The target is C0630_08145, a small protein of the UPF0235 family from Gammaproteobacteria.

Target sequence: MAILSTDWYRWEGDDLLLRLRVQPRAGRDQFVGPYGDQYKVRITAPPVEGKANEHLLRFLAKAFGVSREQVSLISGDSCKNKGFRIQGPRKFPISLTKP

The binder is a nanobody (VHH), with the starting sequence: QVQLQESGGGLVQPGGSLRLSCAASGRISSTSDMSWFRQAPGKEREFVAVATSSGGWTFYADSVQGRFTVSRDDAKNTVYLQMNSLKPEDTAVYYCAIIEVGRNVNEPDYWGQGTQVTVSS

Structure prediction before any mutation:
């Protein structure tokens, strides 16, 4: 049984907040697993911050079954440690618990 | 229309502390984030901290992590920035901002007028 870190996600009402550790230039987009107080994710985009962020917003929207405007970057515009908000997720590509 | 008014800026010695406040007037969406940015002379405005709700999650720029604490009181539509262990490089005009639904951290919908913080011997 994997030990789930509660520090990488949080619910605020129906909004899901995530702390992601981003690894760019991967072979495919992939949710990897908990990594300290973050969840590690790999993306195919290059490590150019504008391109990586845009790619992540689209990837998360598709993965969590929401439209692009329901995903926003809260923090980490220029670094690998990024915070995201997902409004009303309808799909769950990773294991998490809603209280 | 949302209006933001910062207060609490001033002159402080290195190692000192200041607490900034920013009150919002008008309607704020329940999903809005309240944030702080700063701009030093000759530099671009940069993100400092954000709070998602009263008692919610907070995020910080690396340069202030561990020294600054952002918080908010949603009943008062007010965001605070407690700045400890201040350094000369923290000298800047500090701006309060509101980021509404569907916006990213670099796309605030509303900005305050700014408050000067000067850290000098």
């Amino acid at each position: 049984m994997a030990i789930l870190s509660t520090d990488w996600y949080r619910w605020e009402g129906d909004d899901l907040l995530l702390r992601l550790r981003v690894q760019p230039r991967a072979g495919r987009d992939q949710f990897v697993g908990p990594y300290g107080d973050q969840y590690k994710v790999r993306i195919t985009a290059p490590p150019v911050e504008g391109k990586a962020n845009e790619h992540l917003l689209r990837f998360l929207a598709k993965a969590f079954g929401v439209s692009r405007e329901q995903v926003s970057l809260i923090s980490g515009d220029s670094c690998k440690n990024k915070g995201f908000r997902i409004q009303g997720p309808r799909k769950f590509p990773i294991s998490l618990t809603k209280p | 229309q949302v209006q933001l008014q910062e207060s609490g800026g001033g002159l402080v010695q290195p190692g000192g502390s200041l607490r900034l406040s920013c009150a919002a007037s008008g309607r704020i969406s329940s999903t809005s984030d309240m944030s702080w940015f700063r701009q030093a002379p000759g530099k671009e405005r940069e993100f400092v901290a954000v709070a998602t709700s009263s008692g919610g999650w907070t995020f910080y720029a690396d340069s202030v992590q561990g020294r600054f604490t952002v918080s908010r009181d949603d009943a008062k539509n007010t965001v605070y920035l407690q700045m400890n262990s201040l350094k000369p490089e923290d000298t800047a005009v500090y701006y309060c901002a509101i980021i509404e639904v569907g916006r990213n951290v670099n796309e605030p919908d509303y900005w305050g007028q700014g408050t000067q913080v000067t850290v000098s011997s």

The site spans strands and loops from two stretches of the target, D7 to R19 and S72 to Q87, and mixes charged, polar and hydrophobic residues. Numbering is sequential along each chain and follows no antibody scheme. All structures and effects on binding are computed, not measured. Each step applies one or more mutations to the incumbent, the best design so far, and is compared with it.

In step 1, with N104L in CDR3, the binder is predicted to grip the target worse. Leucine replaces an amide capable of hydrogen bonding with a hydrocarbon of similar size. Neither design can be placed reliably on the target, so no particular contact explains the decline.

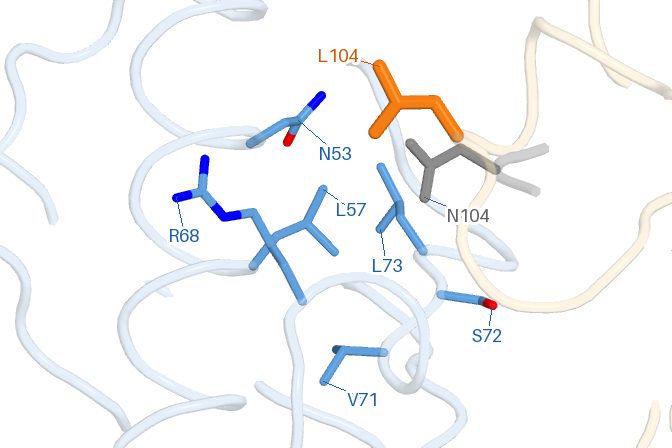
N104L near target residues R68 and V71 to L73, with the old side chain in gray, the new one in orange and the target's residues in blue. These views use one predicted model apiece and draw its polar contacts as dashes; the text counts only contacts that most of the models share.

In step 2, W57E weakens predicted binding. This CDR2 position exchanges a broad aromatic surface for a flexible, negatively charged side chain. The binding mode is uncertain both before and after, leaving open whether the lost ring or the added charge matters more.

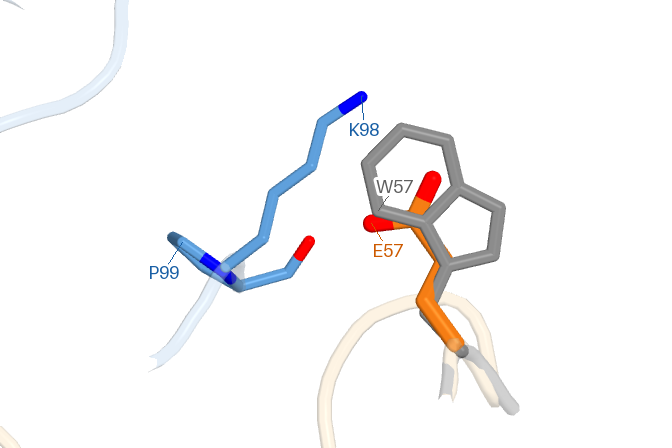
W57E beside target residues K98 and P99, with the old binder laid onto the new pose.

Step 3 introduces T52R/F59L/G102V, under which interaction with the target is expected to be disfavoured. CDR2 gains a long cationic side chain and loses an aromatic ring, while a flexible CDR3 glycine becomes a branched residue. No dependable pose emerges, and the effects of the three mutations cannot be separated.

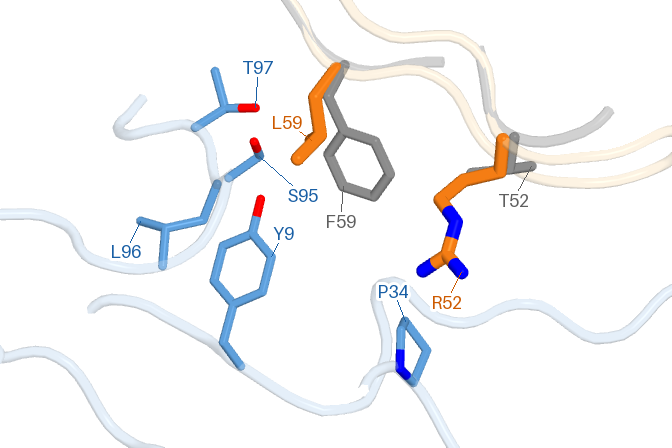
F59L and T52R with target residues Y9, P34 and S95 to T97, the old binder superimposed on the new pose.

Carrying T31Y/F59I/G102Y in step 4, the binder is impaired in predicted binding relative to the incumbent. The mutations add tyrosines to CDR1 and CDR3 and make position 59 in CDR2 aliphatic. Tyrosine is common in antibody interfaces, but this combination leaves the binder's placement unresolved.

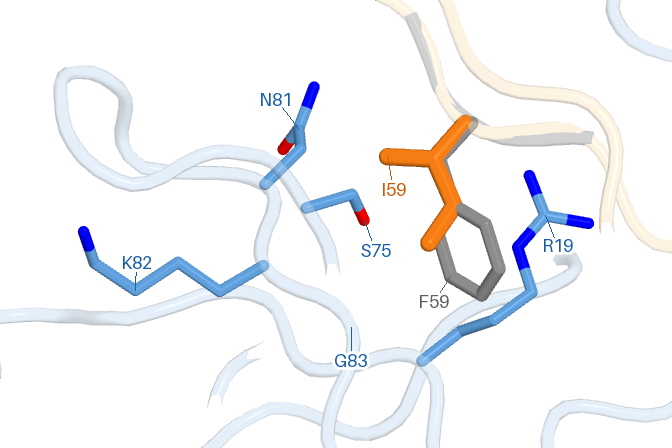
F59I among target residues R19, S75 and N81 to G83, with the old binder overlaid on the new pose.

When G102A is introduced alone in step 5, the modelled complex is weaker. Alanine adds only a methyl group, but it also narrows the backbone conformations open to CDR3. A need for glycine's flexibility or small size would fit steps 3 and 4 as well, although there is no trustworthy structure to support the inference. The starting design remains the incumbent.

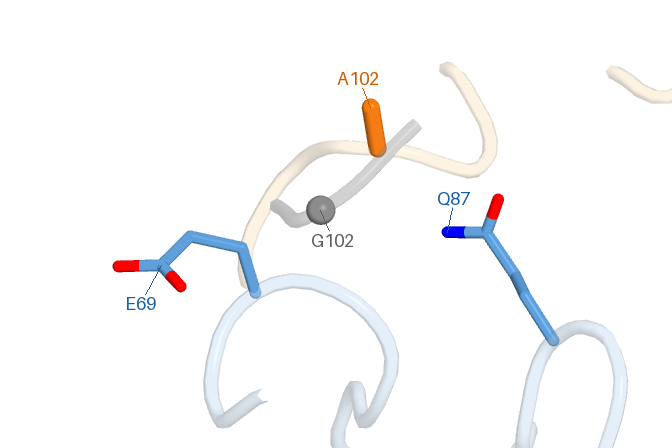
G102A with target residues E69 and Q87.

In step 6, with V101Y, the binder is predicted to grip the target far better. The complex takes on a well-defined pose for the first time. Y101 in CDR3 hydrogen bonds to target D15 and rests against target D15, R85 and Q87. Tyrosine plausibly suits this polar patch because its ring offers a flat surface to the neighbouring side chains while its hydroxyl can donate to the carboxylate, neither of which valine can do. V101Y is carried forward.

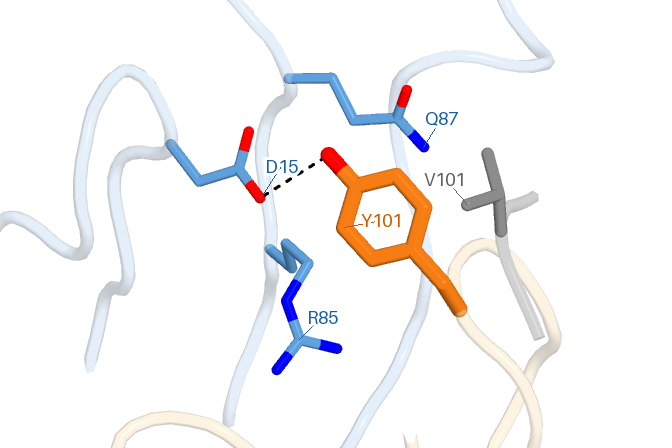
V101Y with target residues D15, R85 and Q87.

In step 7, V105P greatly weakens computed binding. In the incumbent, V105 of CDR3 forms a backbone-to-backbone hydrogen bond with target L73 and lies against target L73 and I74. Proline keeps the packing but loses the bond, as expected for a residue with no amide hydrogen. Binder N104 also loses its hydrogen bond to the target L73 backbone, and binder Y101 its contact with target R85. The main-chain pairing therefore appears to position much of the loop.

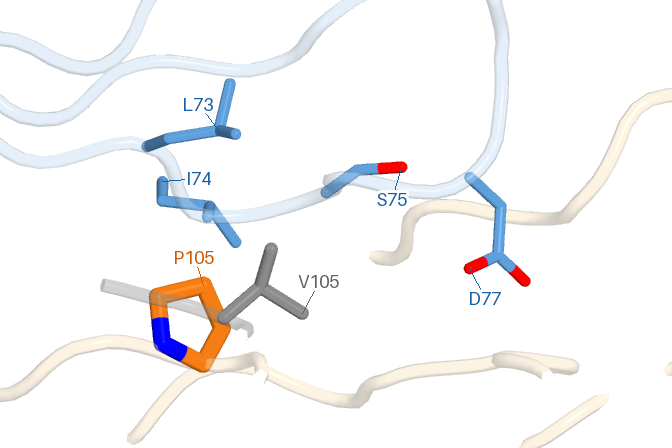
V105P alongside target residues L73, I74, S75 and D77.

Under the V50L/G56E/G102A variant of step 8, interaction is predicted to be strongly disfavoured. All three original residues make only glancing contact: in CDR2, V50 with target I74 and S75 and G56 with target R10, and in CDR3, G102 with target S72 and Q87. With all three enlarged, the pose is no longer reliable. Light contact need not mean spare room, though no single mutation can be blamed here.

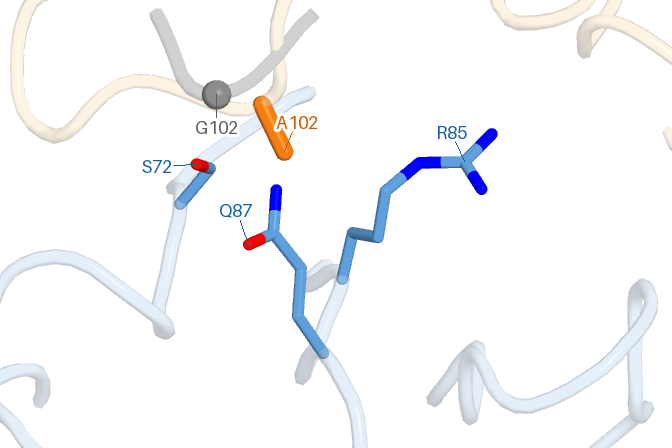
G102A near target residues S72, R85 and Q87.

Carrying S54K in step 9, the binder is essentially unchanged in predicted binding. S54 in CDR2 has no persistent contact with the target, whereas the lysine reaches target E12 and lies against it. Despite their opposite charges, no salt bridge appears, and the contact may be too exposed to add much. The mutation is not retained.

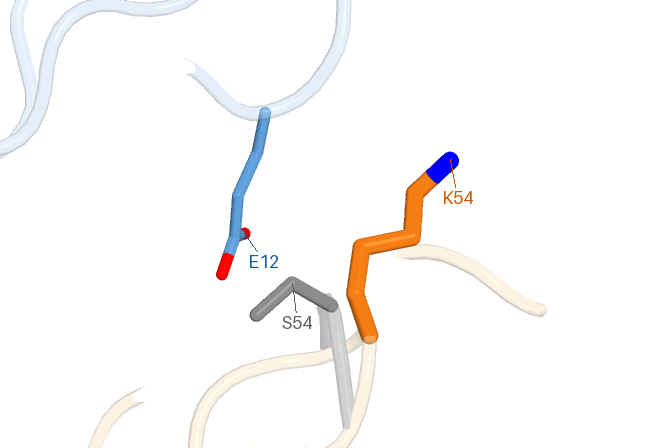
S54K and target residue E12.

When N104Q is introduced in step 10, the computed strength of the complex is little different. Binder N104 hydrogen bonds to the backbone of target L73. The longer glutamine bonds to the backbones of both target V71 and L73 and touches target S72, which also gains a hydrogen bond from the backbone of binder G102. These additions may only repay the cost of desolvating polar groups and ordering a longer side chain. The incumbent keeps N104.

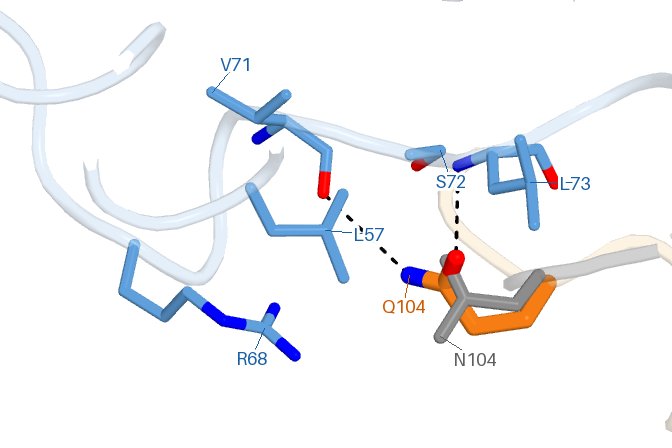
N104Q with target residues L57, R68 and V71 to L73.

In step 11, with D33Q, the binder is expected to grip the target about the same. D33 in CDR1 forms a salt bridge with target R85, while glutamine merely grazes target I74 and R85. The ion pair thus seems to contribute little net stability, as is common when both charges must shed water to meet. The incumbent stays.

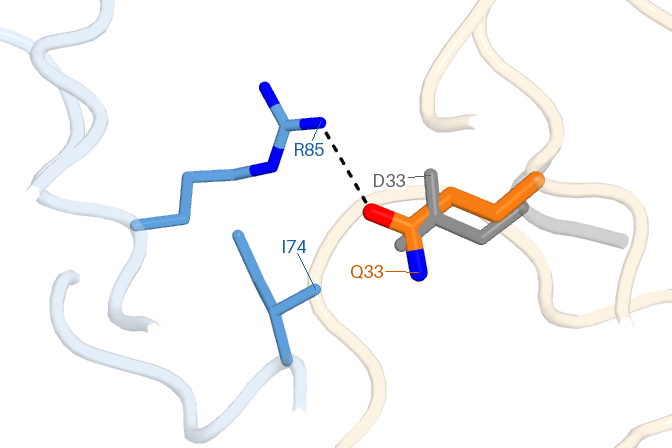
D33Q with target residues I74 and R85.

In step 12, G56Q/F59L/G102A sharply weakens predicted binding. F59 in CDR2 is well embedded in the incumbent's interface, against target R19, I74, S75 and G83, while the two glycines only brush the target. The variant has no dependable pose. Losing the flat ring is a plausible cause, but G102A is unfavourable alone in step 5 and also figures in step 8, so responsibility remains unassigned.

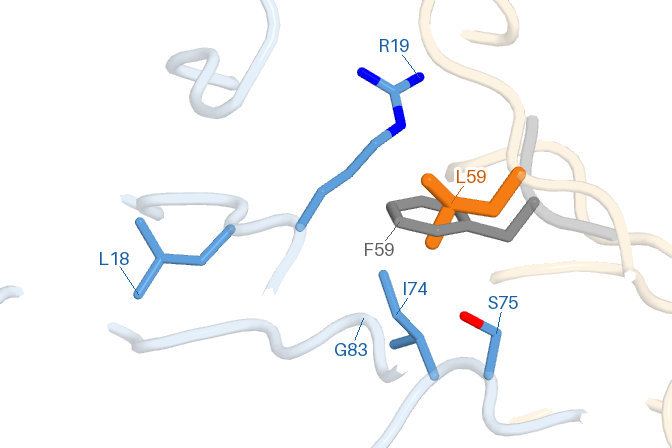
F59L among target residues L18, R19, I74, S75 and G83.

Under the W57M variant of step 13, interaction with the target is predicted to be favoured. The CDR2 tryptophan spreads across target W8, Y9, R10, L17, L18 and R19. Methionine keeps Y9, R10, L17 and R19 from that set, so the improvement comes with a smaller footprint. A flexible hydrophobic chain may fit between these strand residues with less strain than a rigid indole. W57M joins V101Y in the incumbent.

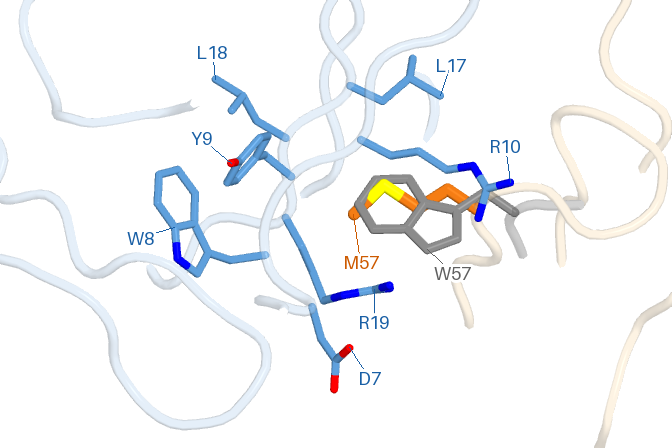
W57M with target residues D7 to R10 and L17 to R19.

Carrying D33L/G56S/I99T in step 14, the binder is improved in predicted binding. In CDR1, L33 trades the salt bridge to target R85 for hydrophobic contact with target I74. In CDR2, S56 hydrogen bonds to target E12, which glycine only skimmed. Position 99 in CDR3 makes no lasting target contact as either residue.

The interface also shifts elsewhere. Binder N106 gains contact with target G76 and hydrogen bonds to the backbone and side chain of target D77. Binder F47 loses contact with target S75, and hydrogen bonds are lost from the binder G55 backbone to target R10 and from binder N104 to the target L73 backbone. The gain cannot be credited to any one mutation, and all three are carried forward.

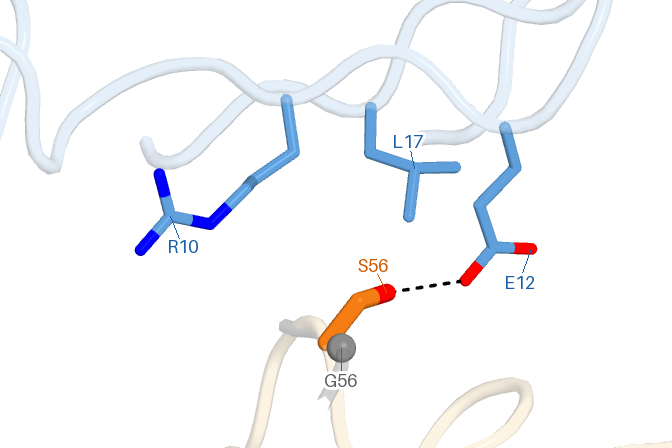
G56S near target residues R10, E12 and L17.

When Y101E is introduced in step 15, the modelled complex is much weaker. The tyrosine's hydrogen bond to target D15 and its packing against target D15, R85 and Q87 disappear, and the new carboxylate sits close to that of D15. Binder F47 and N106 both lose contact with target G76, and N106 loses its bond to the target D77 backbone. Charge repulsion and the missing ring probably act together, and target R85 supplies no compensating salt bridge.

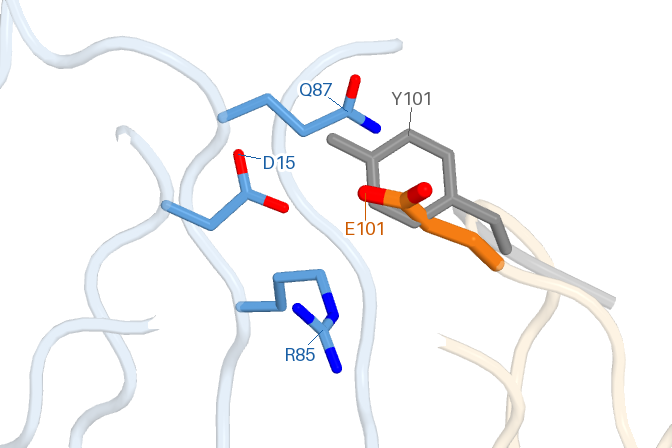
Y101E with target residues D15, R85 and Q87.

In step 16, with N106G, the binder is predicted to grip the target about as well as the incumbent. N106 in CDR3 hydrogen bonds to the backbones of target S75 and D77 and to the D77 side chain, and sits against target G76 and D77. Glycine keeps none of this, although binder N104 regains its bond to the target L73 backbone. That recovery may offset the loss, or the bonds to this target loop may be worth little in water. N106 is kept.

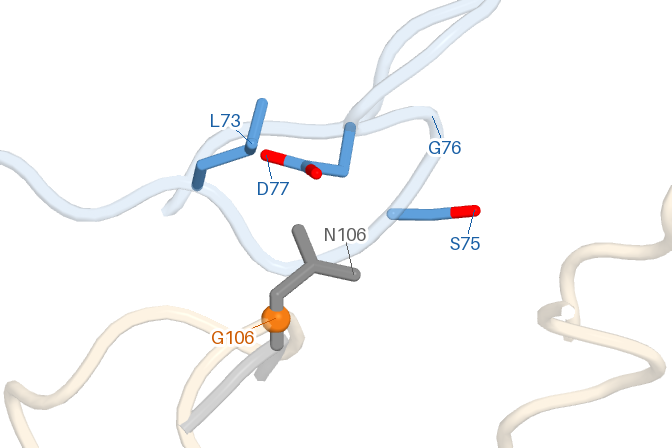
N106G beside target residues L73 and S75 to D77.

In step 17, N104L, now made in the current incumbent, greatly weakens computed binding. Here N104 simply rests against target L73, yet with leucine the binder can no longer be placed with confidence. That modest contact does not explain so large an effect. Taken with the decline in step 1 and the tolerance of glutamine in step 10, the result suggests that this position prefers a polar amide.

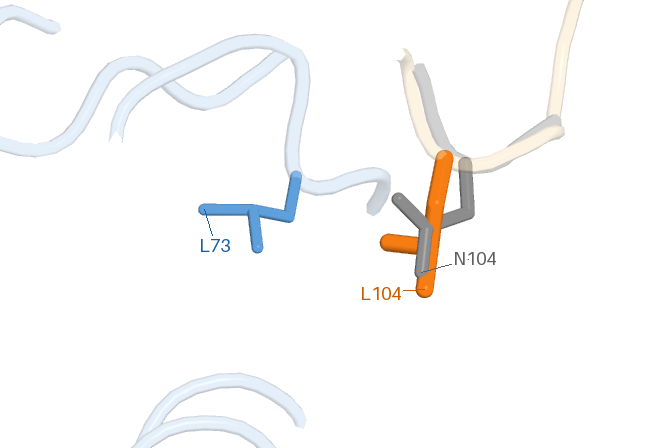
N104L and target residue L73.

Under the L33D/Y101K/E107D variant of step 18, interaction is expected to be disfavoured. Restoring binder D33 recovers the salt bridge with target R85, but gives up target I74 and puts a negative charge near target E12. Binder K101 forms a salt bridge with target D15 and contacts target D15 and Q87, without the tyrosine's contact with target R85. Position 107 in CDR3 has no stable target contact before or after.

Elsewhere, binder S56 and M57 gain packing against target E12 and W8 respectively, while binder F47 and N106 part from target G76 and binder V105 from target S75. The individual effects are not isolated, but the new salt bridges evidently do not make up for what is lost. The incumbent stands.

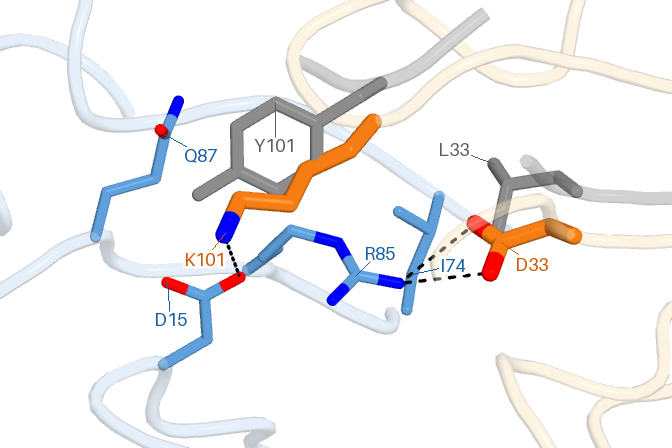
Y101K and L33D with target residues D15, I74, R85 and Q87.

The best design overall is that of step 14, which carries D33L/G56S/W57M/I99T/V101Y. It has a confidently modelled interface and is predicted to bind far better than the starting nanobody.

Final sequence: QVQLQESGGGLVQPGGSLRLSCAASGRISSTSLMSWFRQAPGKEREFVAVATSSGSMTFYADSVQGRFTVSRDDAKNTVYLQMNSLKPEDTAVYYCAITEYGRNVNEPDYWGQGTQVTVSS

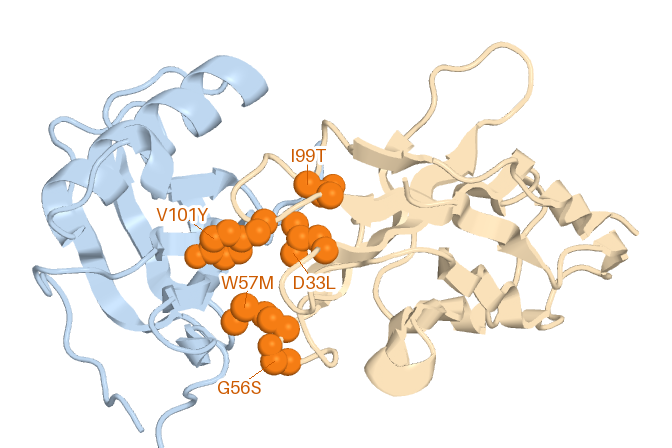
The whole final complex, with the target in pale blue, the binder in pale orange and the side chains that differ from the start as orange spheres.

For this target, the predictions favour a binder anchored through CDR3 and CDR2. In CDR3 they favour tyrosine at position 101, whose ring and hydroxyl meet target D15, R85 and Q87, and a residue such as valine at 105, whose backbone can pair with target L73. An amide side chain at 104 and glycine at 102 are also preferred, whereas N106 is dispensable despite its hydrogen bonds.

In CDR2, methionine is favoured over tryptophan at 57, against target Y9, R10, L17 and R19. Binder F59 covers the adjoining surface and is best left aromatic, although it is only ever replaced alongside other mutations. Binder T52, S56 and the S53 backbone hydrogen bond to target E12, and the binder T58 backbone to target R19. Binder L33 against target I74 and framework F47 against target G76 complete the interface, with the support for leucine at 33 and serine at 56 coming from combined mutations.

The predictions argue against an acidic residue at binder position 101, proline at 105, leucine at 104 and enlargement of G102. They give little reason to add salt bridges or hydrogen bonds for their own sake: on this partly charged surface, they favour uncharged side chains that fit well and leave the backbone pairing intact.